The target is a bacterial thioesterase.

Target sequence: MAFVSSFRHHVRSYELDPYGHVNNAVHMQWLEHGRSRLLQDKGFDFTNVEDRWGVRFVTASVKIDYKASLLLDDDVEVTTTVARFGRTSVTLQQQIVRRDPDGSRTLAGAGQCVIVFTDPTMTQPVPIPDGFKELYA

Starting minibinder sequence: GVKSVELVPRLEGGRIKTLRVTIIDKAGKETIAVLERDNPETSERALRQARAENSDNDVAFIEFAYAFMMR

Folding the sequences together gives this model.
């Protein structure tokens, strides 16, 4: 089974637009945090990945499809999984799910992010280092 | 409302040099803006156009994309 990173978040008032809906751009911020949690779950961060393997990450693309509105005090779960590995890249699949009070779950957003491994100057793609893929087998 | 957003950065020297923003609304209307770090008119023009079209969502995302590019 593929590893699933997740975190829960309670929607805050400062995340809302003037009409009381979570700002669409805020969804992107939650997805970015989820990608950081994917590393943290395995004991890594952007600093020690560079120390360990001499690589940095570059975001090649981020896409989000918005499925349902989110409101103040909504309880959401953000999940992040590895969808596939390329030679120099990893494709991540992410979800934002609202957990409703009646126990049902509603998909609020679906994201895809492509990350490229680079040298420390972030100018040249490099192959995924040995051992990295095994963290998420 | 907004159906989807895609951000595609291109880096130079470890910084985002350009950022392509694609916004698709629920009616299928597509807005594409290419923001350039070293040419602030690109983001200013994209914002002027979004405001002229009364696209509050486009304005919000172009502002977010600019901040993302400049961090």
């Amino acid at each position: 089974m593929a590893f699933v990173s997740s975190f829960r978040h309670h929607v805050r008032s400062y995340e809302l637009d003037p009409y009381g809906h979570v700002n669409n751009a805020v969804h992107m911020q939650w997805l970015e945090h989820g990608r950081s949690r994917l590393l943290q779950d395995k004991g890594f961060d952007f600093t020690n990945v560079e120390d360990r393997w001499g690589v940095r990450f570059v975001t090649a693309s981020v896409k989000i499809d918005y499925k349902a509105s989110l409101l103040l005090d909504d309880d959401v779960e953000v999940t992040t999984t590895v969808a596939r590995f390329g030679r120099t890249s990893v494709t991540l699949q992410q979800q934002i799910v609202r957990r409703d009070p009646d126990g049902s779950r509603t998909l609020a957003g679906a994201g895809q992010c492509v990350i490229v491994f680079t040298d420390p100057t972030m100018t040249q793609p490099v192959p995924i280092p040995d051992g990295f893929k095994e963290l998420y087998a | 409302g907004v159906k989807s957003v895609e951000l595609v950065p291109r880096l130079e020297g470890g910084r985002i040099k350009t950022l392509r923003v694609t916004i698709i609304d629920k009616a299928g209307k597509e807005t594409i803006a290419v923001l350039e770090r070293d040419n602030p008119e690109t983001s200013e023009r994209a914002l002027r156009q979004a405001r002229a079209e009364n696209s509050d969502n486009d304005v919000a995302f172009i502002e977010f994309a600019y901040a993302f590019m400049m961090r």

All structures and binding outcomes here are computed predictions, and none has been measured in an experiment.

## Round 1

Do V5W and F64T make the binder stick better to the target? No, predicted binding is far worse, so the starting design remains the baseline.

In that design, Val5 on the binder's first strand rests against target Met28 and Tyr66 and pairs its backbone with target Ile64. Phe64, on the binder's second helix, covers target Ala25, Met28 and Gln29. The variant cannot be placed reliably. Tryptophan may crowd the strand, or threonine may be too small to replace the ring.

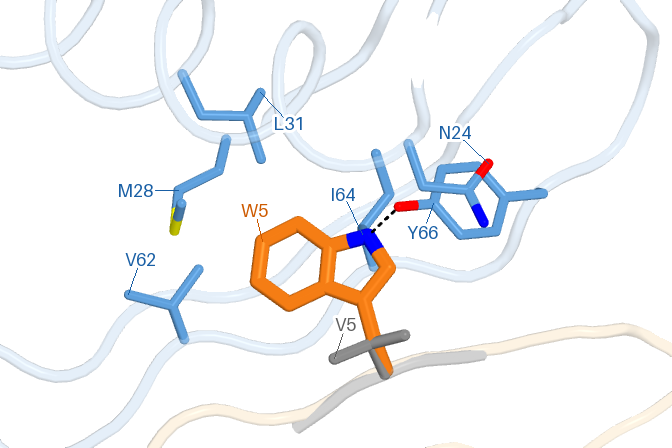
V5W near target Met28, Ile64 and Tyr66, with the old side chain gray, the new one orange and target residues blue. Each close-up shows one of several predicted models, with close polar atoms joined by dashes; the text counts only contacts that most of the models share.

## Round 2

What's the binding verdict on L11Y with F61Y? Indifferent: no real change is predicted, and neither mutation is kept.

On the binder strand, Tyr11 retains leucine's contact with target Val58 and adds packing against Thr59 and a hydrogen bond to its backbone. On the binder helix, Tyr61 gains hydrogen bonds to target Asn24 and Tyr66 but leaves Met28. The gains and the lost hydrophobic contact may cancel.

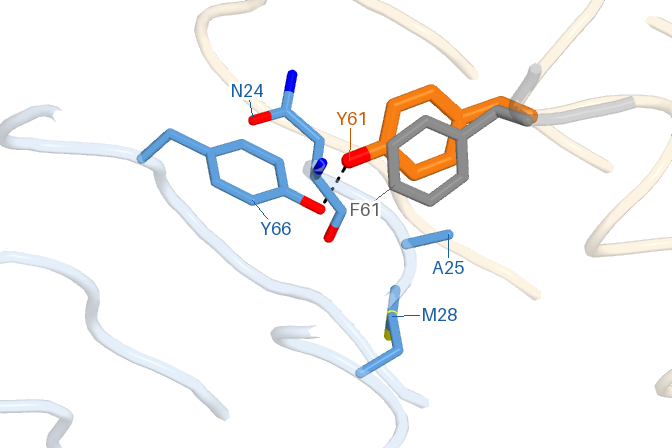
F61Y beside target Asn24, Ala25, Met28 and Tyr66.

## Round 3

Should K3N with P9N be a priority when choosing binders to make? No, predicted binding falls sharply, and the baseline stands.

Binder loop position 3 keeps its backbone hydrogen bond with target Tyr66. On the binder strand, Pro9 only grazes the target, whereas Asn9 hydrogen-bonds to the backbones of target Thr59 and Ala60. These apparent gains do not explain the drop.

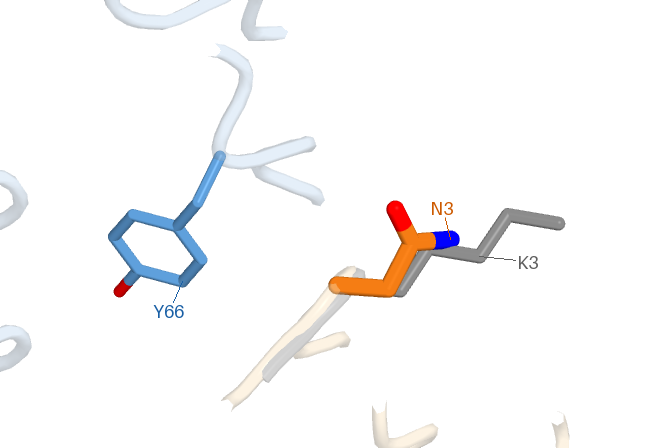
K3N beside target Tyr66.

## Round 4

What happens to affinity when V5W and P9T are introduced? Predicted affinity falls steeply, and both are discarded.

Both mutations lie on the binder strand, and no dependable pose emerges. A second failure with tryptophan suggests that it fits poorly where valine meets target Met28 and Tyr66, although losing the rigid proline could also matter.

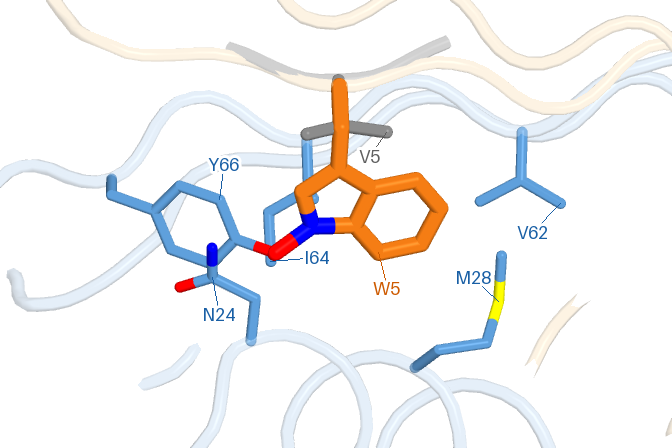
V5W among target Asn24, Met28, Val62, Ile64 and Tyr66.

## Round 5

How does the variant with E6Y and F64Y fare against the baseline? About equally in the prediction, so it is not adopted.

Binder strand position 6 stays against target Lys63, now with a hydrogen bond. Binder Tyr64 keeps target Met28 and Gln29, gives up Ala25 and hydrogen-bonds to Glu32. Both tyrosines seem tolerated, but their added polar contacts bring no clear advantage.

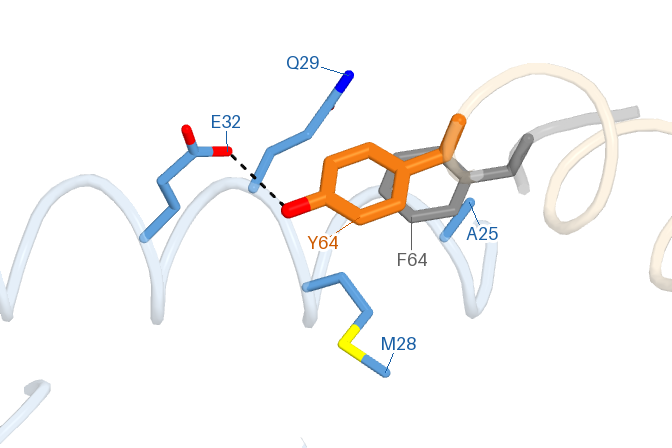
F64Y beside target Ala25, Met28, Gln29 and Glu32.

## Round 6

Do E6R and F61Y tighten the binder's hold on the target? No, modelled binding is much worse, and the baseline is unchanged.

Binder Arg6 still lies against target Lys63, putting a positive charge where glutamate offers a complementary one. Binder Tyr61 touches target Asn24, Ala25 and Met28 but loses Tyr66. Since F61Y is tolerated in round 2, charge repulsion is a plausible cause, though the tyrosine also sits differently here.

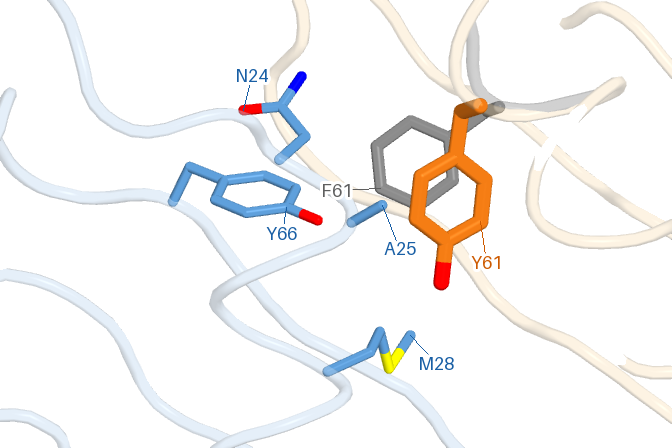
F61Y near target Asn24, Ala25, Met28 and Tyr66.

## Round 7

What's the verdict on V5K with F61I? Unfavorable: predicted binding is far weaker, and the pair is dropped.

In the baseline, binder Val5 and Phe61 both contact target Met28 and Tyr66. The variant has no trustworthy pose, but placing a charge at this largely hydrophobic patch while removing an aromatic ring could disrupt it from both sides.

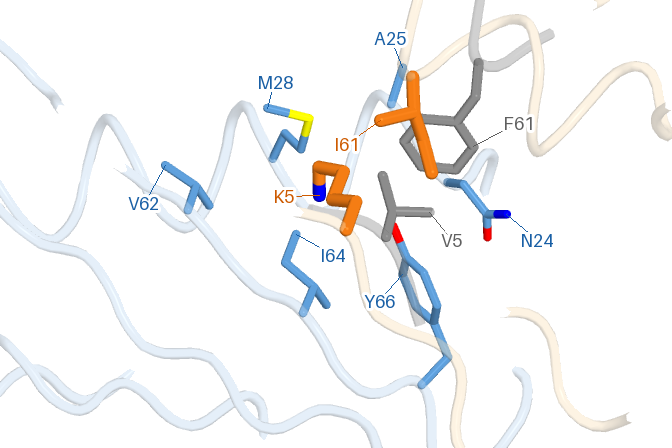
F61I and V5K near target Asn24, Met28, Ile64 and Tyr66.

## Round 8

Does V5L with E6Q deserve priority? No, binding is expected to fall, so the baseline stays.

Binder Leu5 keeps target Met28 and the backbone bond to Ile64 but loses Tyr66, and binder Leu7 comes off target Met28. Binder Gln6 still touches target Lys63, without a negative charge. Shifted packing or reduced charge attraction could each contribute.

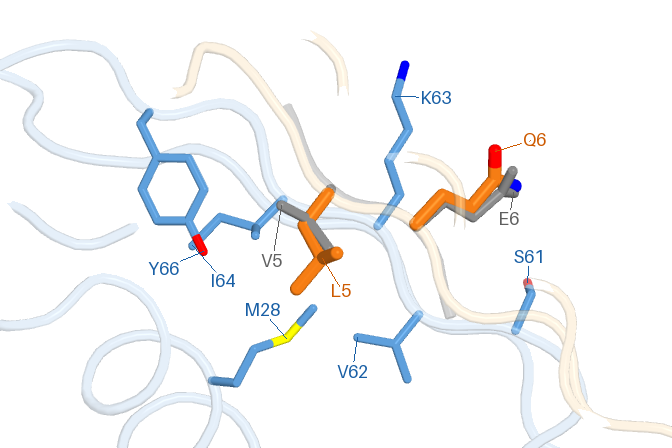
V5L and E6Q near target Met28, Lys63, Ile64 and Tyr66.

## Round 9

What do V5N and L7Q do to affinity? Computed affinity drops a long way, and neither is carried forward.

Binder Val5 and Leu7 both touch target Met28, and their backbones pair with target Ile64 and Val62, respectively. The variant adopts a different pose, in which neither new residue holds a consistent contact. Making both side chains polar at once probably removes the strand's hydrophobic anchor.

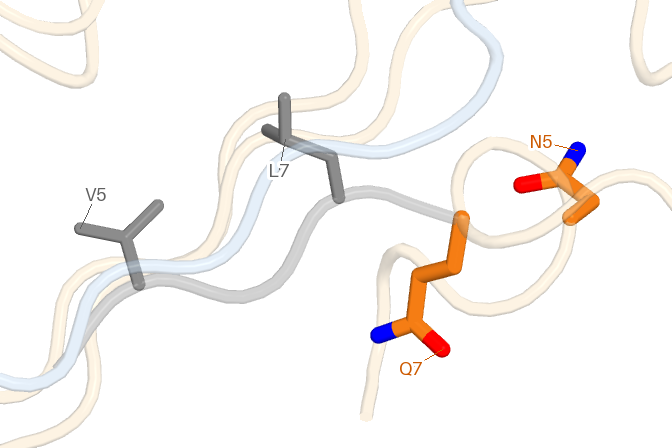
V5N and L7Q, with the old binder laid onto the variant's pose.

## Round 10

How does the variant with N57E and F64L compare with the baseline? It fares far worse in the prediction and is set aside.

On the binder helix, Asn57 only brushes target Asn24, while Glu57 brings a negative charge close to target Asp17. Binder Leu64 retains target Ala25 but loses Met28 and Gln29. Repulsion and thinner packing are both plausible costs.

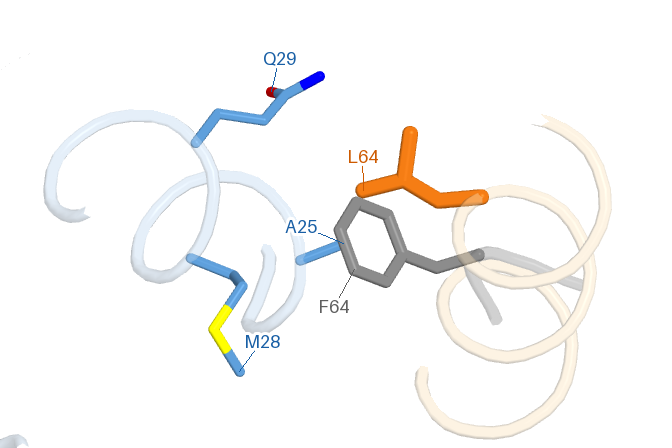
F64L beside target Ala25, Met28 and Gln29.

## Round 11

Do V5Y and F64Y make the binder stick better? Yes, predicted binding improves, and this variant becomes the baseline.

Binder Tyr5 trades valine's contacts with target Met28 and Tyr66 for packing against Asn24 and Ile64. It also hydrogen-bonds to Asn24, while its backbone pairing survives. Binder Tyr64 covers target Ala25, Met28 and Gln29, as phenylalanine does. Rings with a polar tip may suit this mixed surface, but the gain cannot be assigned to either mutation alone.

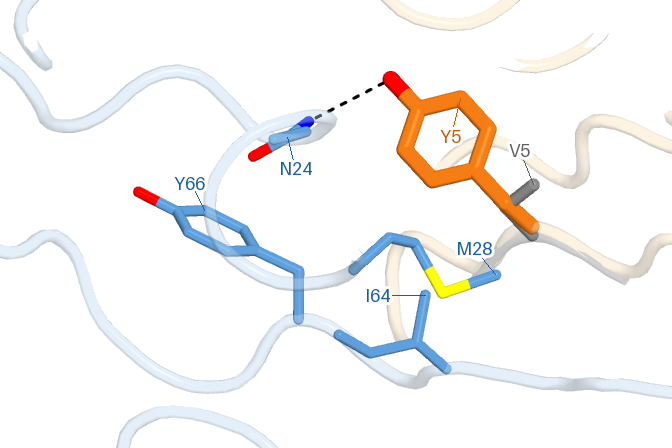
V5Y among target Asn24, Met28, Ile64 and Tyr66.

## Round 12

What's the binding verdict on L7Y with G14I? Unfavorable: much weaker binding is predicted, so the round 11 baseline holds.

Binder Leu7 sits against target Met28, and Gly14, in a binder loop, skims target Thr121, Met122 and Thr123. The variant's placement is uncertain. Either larger side chain might crowd the target, or the loop might need glycine's flexibility.

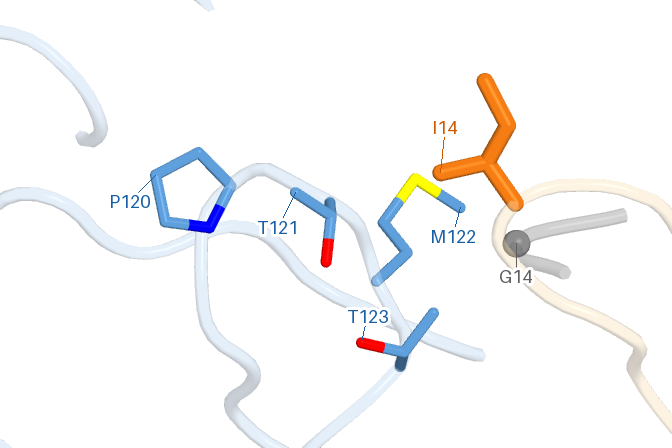
G14I near target Thr121, Met122 and Thr123, with the variant laid onto the earlier design's pose.

## Round 13

Should V2I with Y5V move up the list of binders to make? There is no particular reason: predicted binding is about unchanged, and the baseline stays.

In the binder's opening loop, position 2 shifts from target Asp65 to Tyr66. Binder Val5 also meets target Tyr66, giving up Asn24 but keeping the backbone bond to Ile64. Tyrosine thus appears dispensable at position 5, though the isoleucine may be compensating.

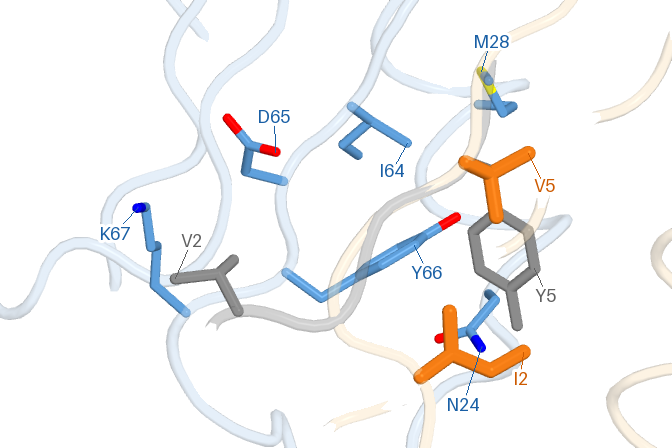
Y5V and V2I near target Asn24, Ile64, Asp65 and Tyr66.

## Round 14

What happens to affinity with L7Y and N57Y? Modelled affinity falls heavily, and both are rejected.

Binder Tyr7 keeps leucine's contacts and adds packing against target Val62. In this baseline, binder Asn57 hydrogen-bonds to target Asp17 and the backbone of Asn24. Tyr57 remains bonded to Asn24 and reaches target Tyr66, but loses Asp17. That lost bond, or strain from two bulky rings, may outweigh the extra packing.

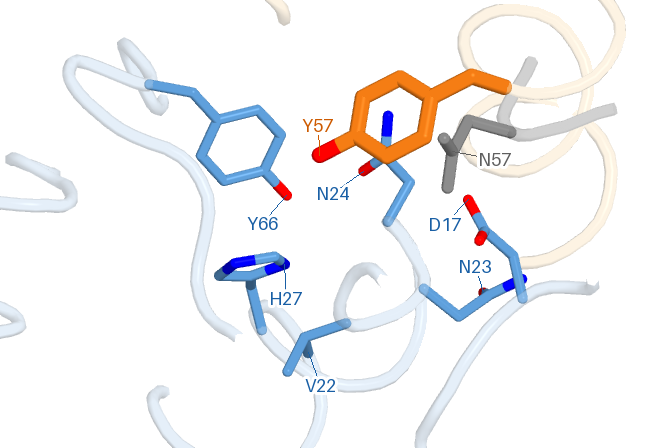
N57Y near target Asp17, Asn24 and Tyr66.

## Round 15

How does the variant with S4D and G13A fare? Far worse than the baseline, by prediction, so it goes no further.

Ser4 on the binder strand hydrogen-bonds to target Asp65, and Gly13 in a binder loop lightly touches target Thr123. No reliable complex is modelled for the variant. Aspartate would probably repel Asp65, and alanine may restrict the loop.

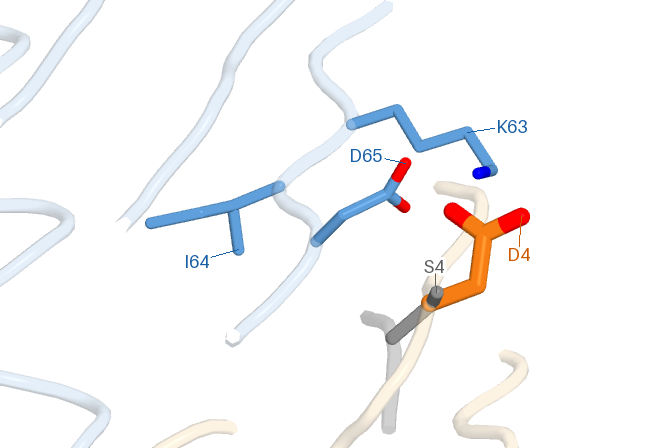
S4D near target Lys63, Ile64 and Asp65, with the variant laid onto the earlier design's pose.

## Round 16

Do Y64L and F68L help the binder stick? No, they make predicted binding worse, and neither is kept.

On the binder helix, Leu64 still meets target Ala25, Met28 and Gln29, but Leu68 loses phenylalanine's contact with target Thr59. Binder Arg71 also loses its salt bridge to target Glu32, and binder Glu6 leaves target Lys63. Despite some new packing elsewhere, the helix may sit less well without its two rings.

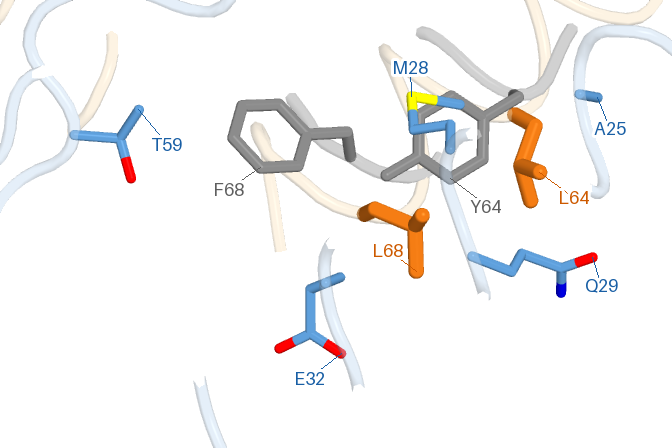
Y64L and F68L near target Met28, Gln29, Glu32 and Thr59.

## Round 17

What's the verdict on K3Y with Y5L? Unfavorable: computed binding is far weaker, leaving the baseline in place.

Binder Tyr3 preserves lysine's contacts with target Tyr66. Binder Leu5 keeps its backbone pairing but exchanges side-chain contacts with target Asn24 and Ile64 for Met28. Round 13 tolerates losing Asn24, so the contacts do not readily explain a drop this large.

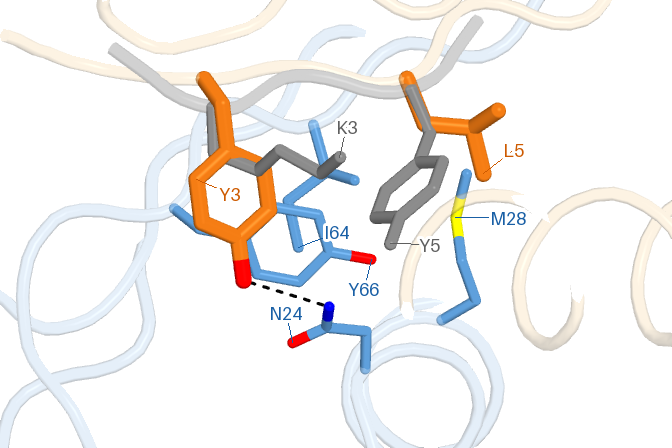
Y5L and K3Y near target Asn24, Met28, Ile64 and Tyr66.

## Round 18

Is L7I with F68S worth prioritizing? No, predicted binding falls, and the baseline is retained.

Binder Ile7 still pairs with the backbone of target Val62 but misses Met28, perhaps because it branches closer to the backbone than leucine. Binder Ser68 has no lasting contact to replace the ring against target Thr59. As in round 16, the salt bridge from binder Arg71 to target Glu32 disappears, suggesting that Phe68 helps position the end of the helix.

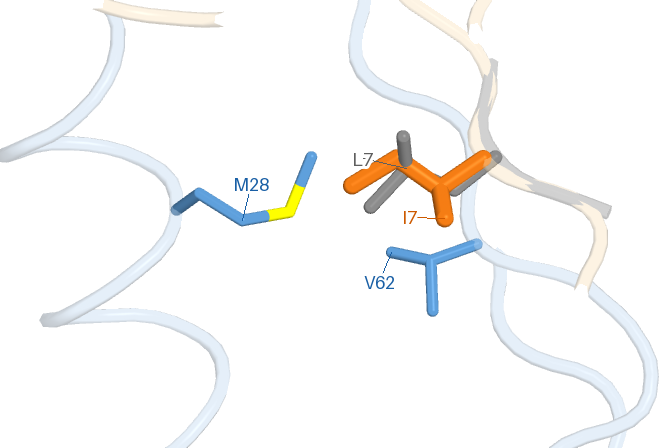
L7I beside target Met28 and Val62.

## Round 19

What happens to affinity when Y5N and L11Y are introduced? Predicted affinity rises, and the variant becomes the baseline.

Binder Asn5 leaves target Asn24, keeps the backbone bond to Ile64, and both touches and hydrogen-bonds to Tyr66. Binder Tyr11 holds target Val58 and adds packing against Thr59 and a hydrogen bond to its backbone. Binder Asp56 also gains contact with target Pro18. Neither mutation is isolated: L11Y belongs to a neutral pair in round 2, and Asn5 may work here, unlike in round 9, because Leu7 remains.

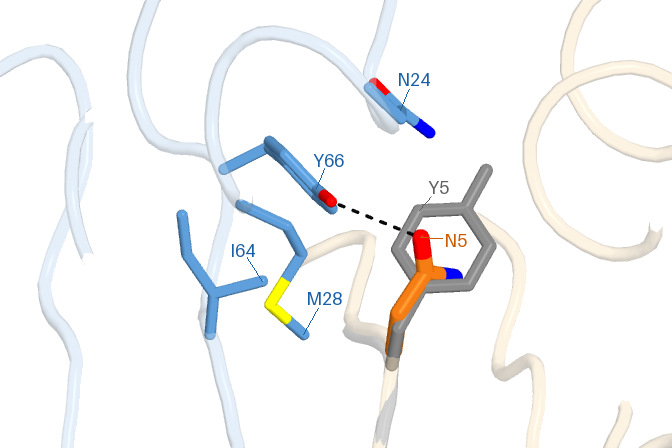
Y5N among target Asn24, Met28, Ile64 and Tyr66.

## What the predictions favor

The best design overall comes from round 19. It carries V5N, L11Y and F64Y relative to the start, and is predicted to bind far better, with a confidently modelled interface.

Final sequence: GVKSNELVPRYEGGRIKTLRVTIIDKAGKETIAVLERDNPETSERALRQARAENSDNDVAFIEYAYAFMMR

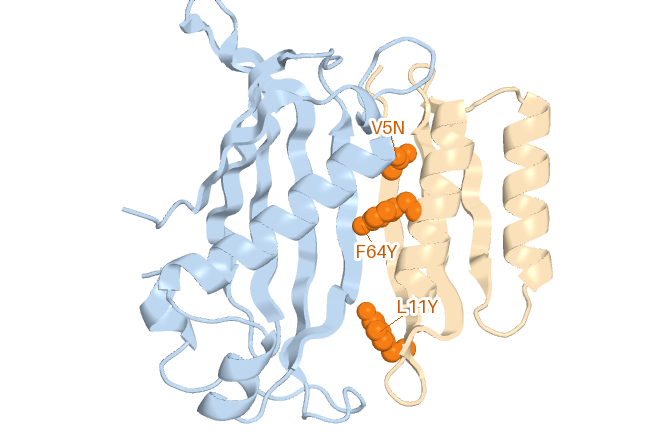
The whole final complex, with the target pale blue, the binder pale orange and side chains that differ from the start as orange spheres.

The predictions favor a binder whose backbone at positions 3, 5 and 7 pairs with target Tyr66, Ile64 and Val62. Along that strand, they favor a small hydrogen-bonding Ser4 beside target Asp65, Glu6 beside target Lys63, a hydrophobic Leu7, and Tyr11 reaching target Val58 and Thr59. Position 5 accepts valine, but both improved variants put a hydrogen-bonding side chain there, tyrosine or asparagine.

On the binder helix, they favor a compact, neutral Asn57 at target Asn24 and aromatic rings at positions 61 and 64 over target Ala25 and Met28, with Tyr64 also able to hydrogen-bond to target Glu32. Binder Phe68 against target Thr59 and a positive Arg71 opposite target Glu32 complete that face.

Because the mutations come in pairs, the cautions are inferences. The predictions disfavor like charges facing target Asp17, Lys63 or Asp65. In the binder, they also disfavor tryptophan, lysine or leucine at position 5, replacing Leu7, and removing the rings at positions 61, 64 or 68. Variants that alter binder Lys3, Pro9, Gly13 or Gly14 rank poorly too, for less clear reasons.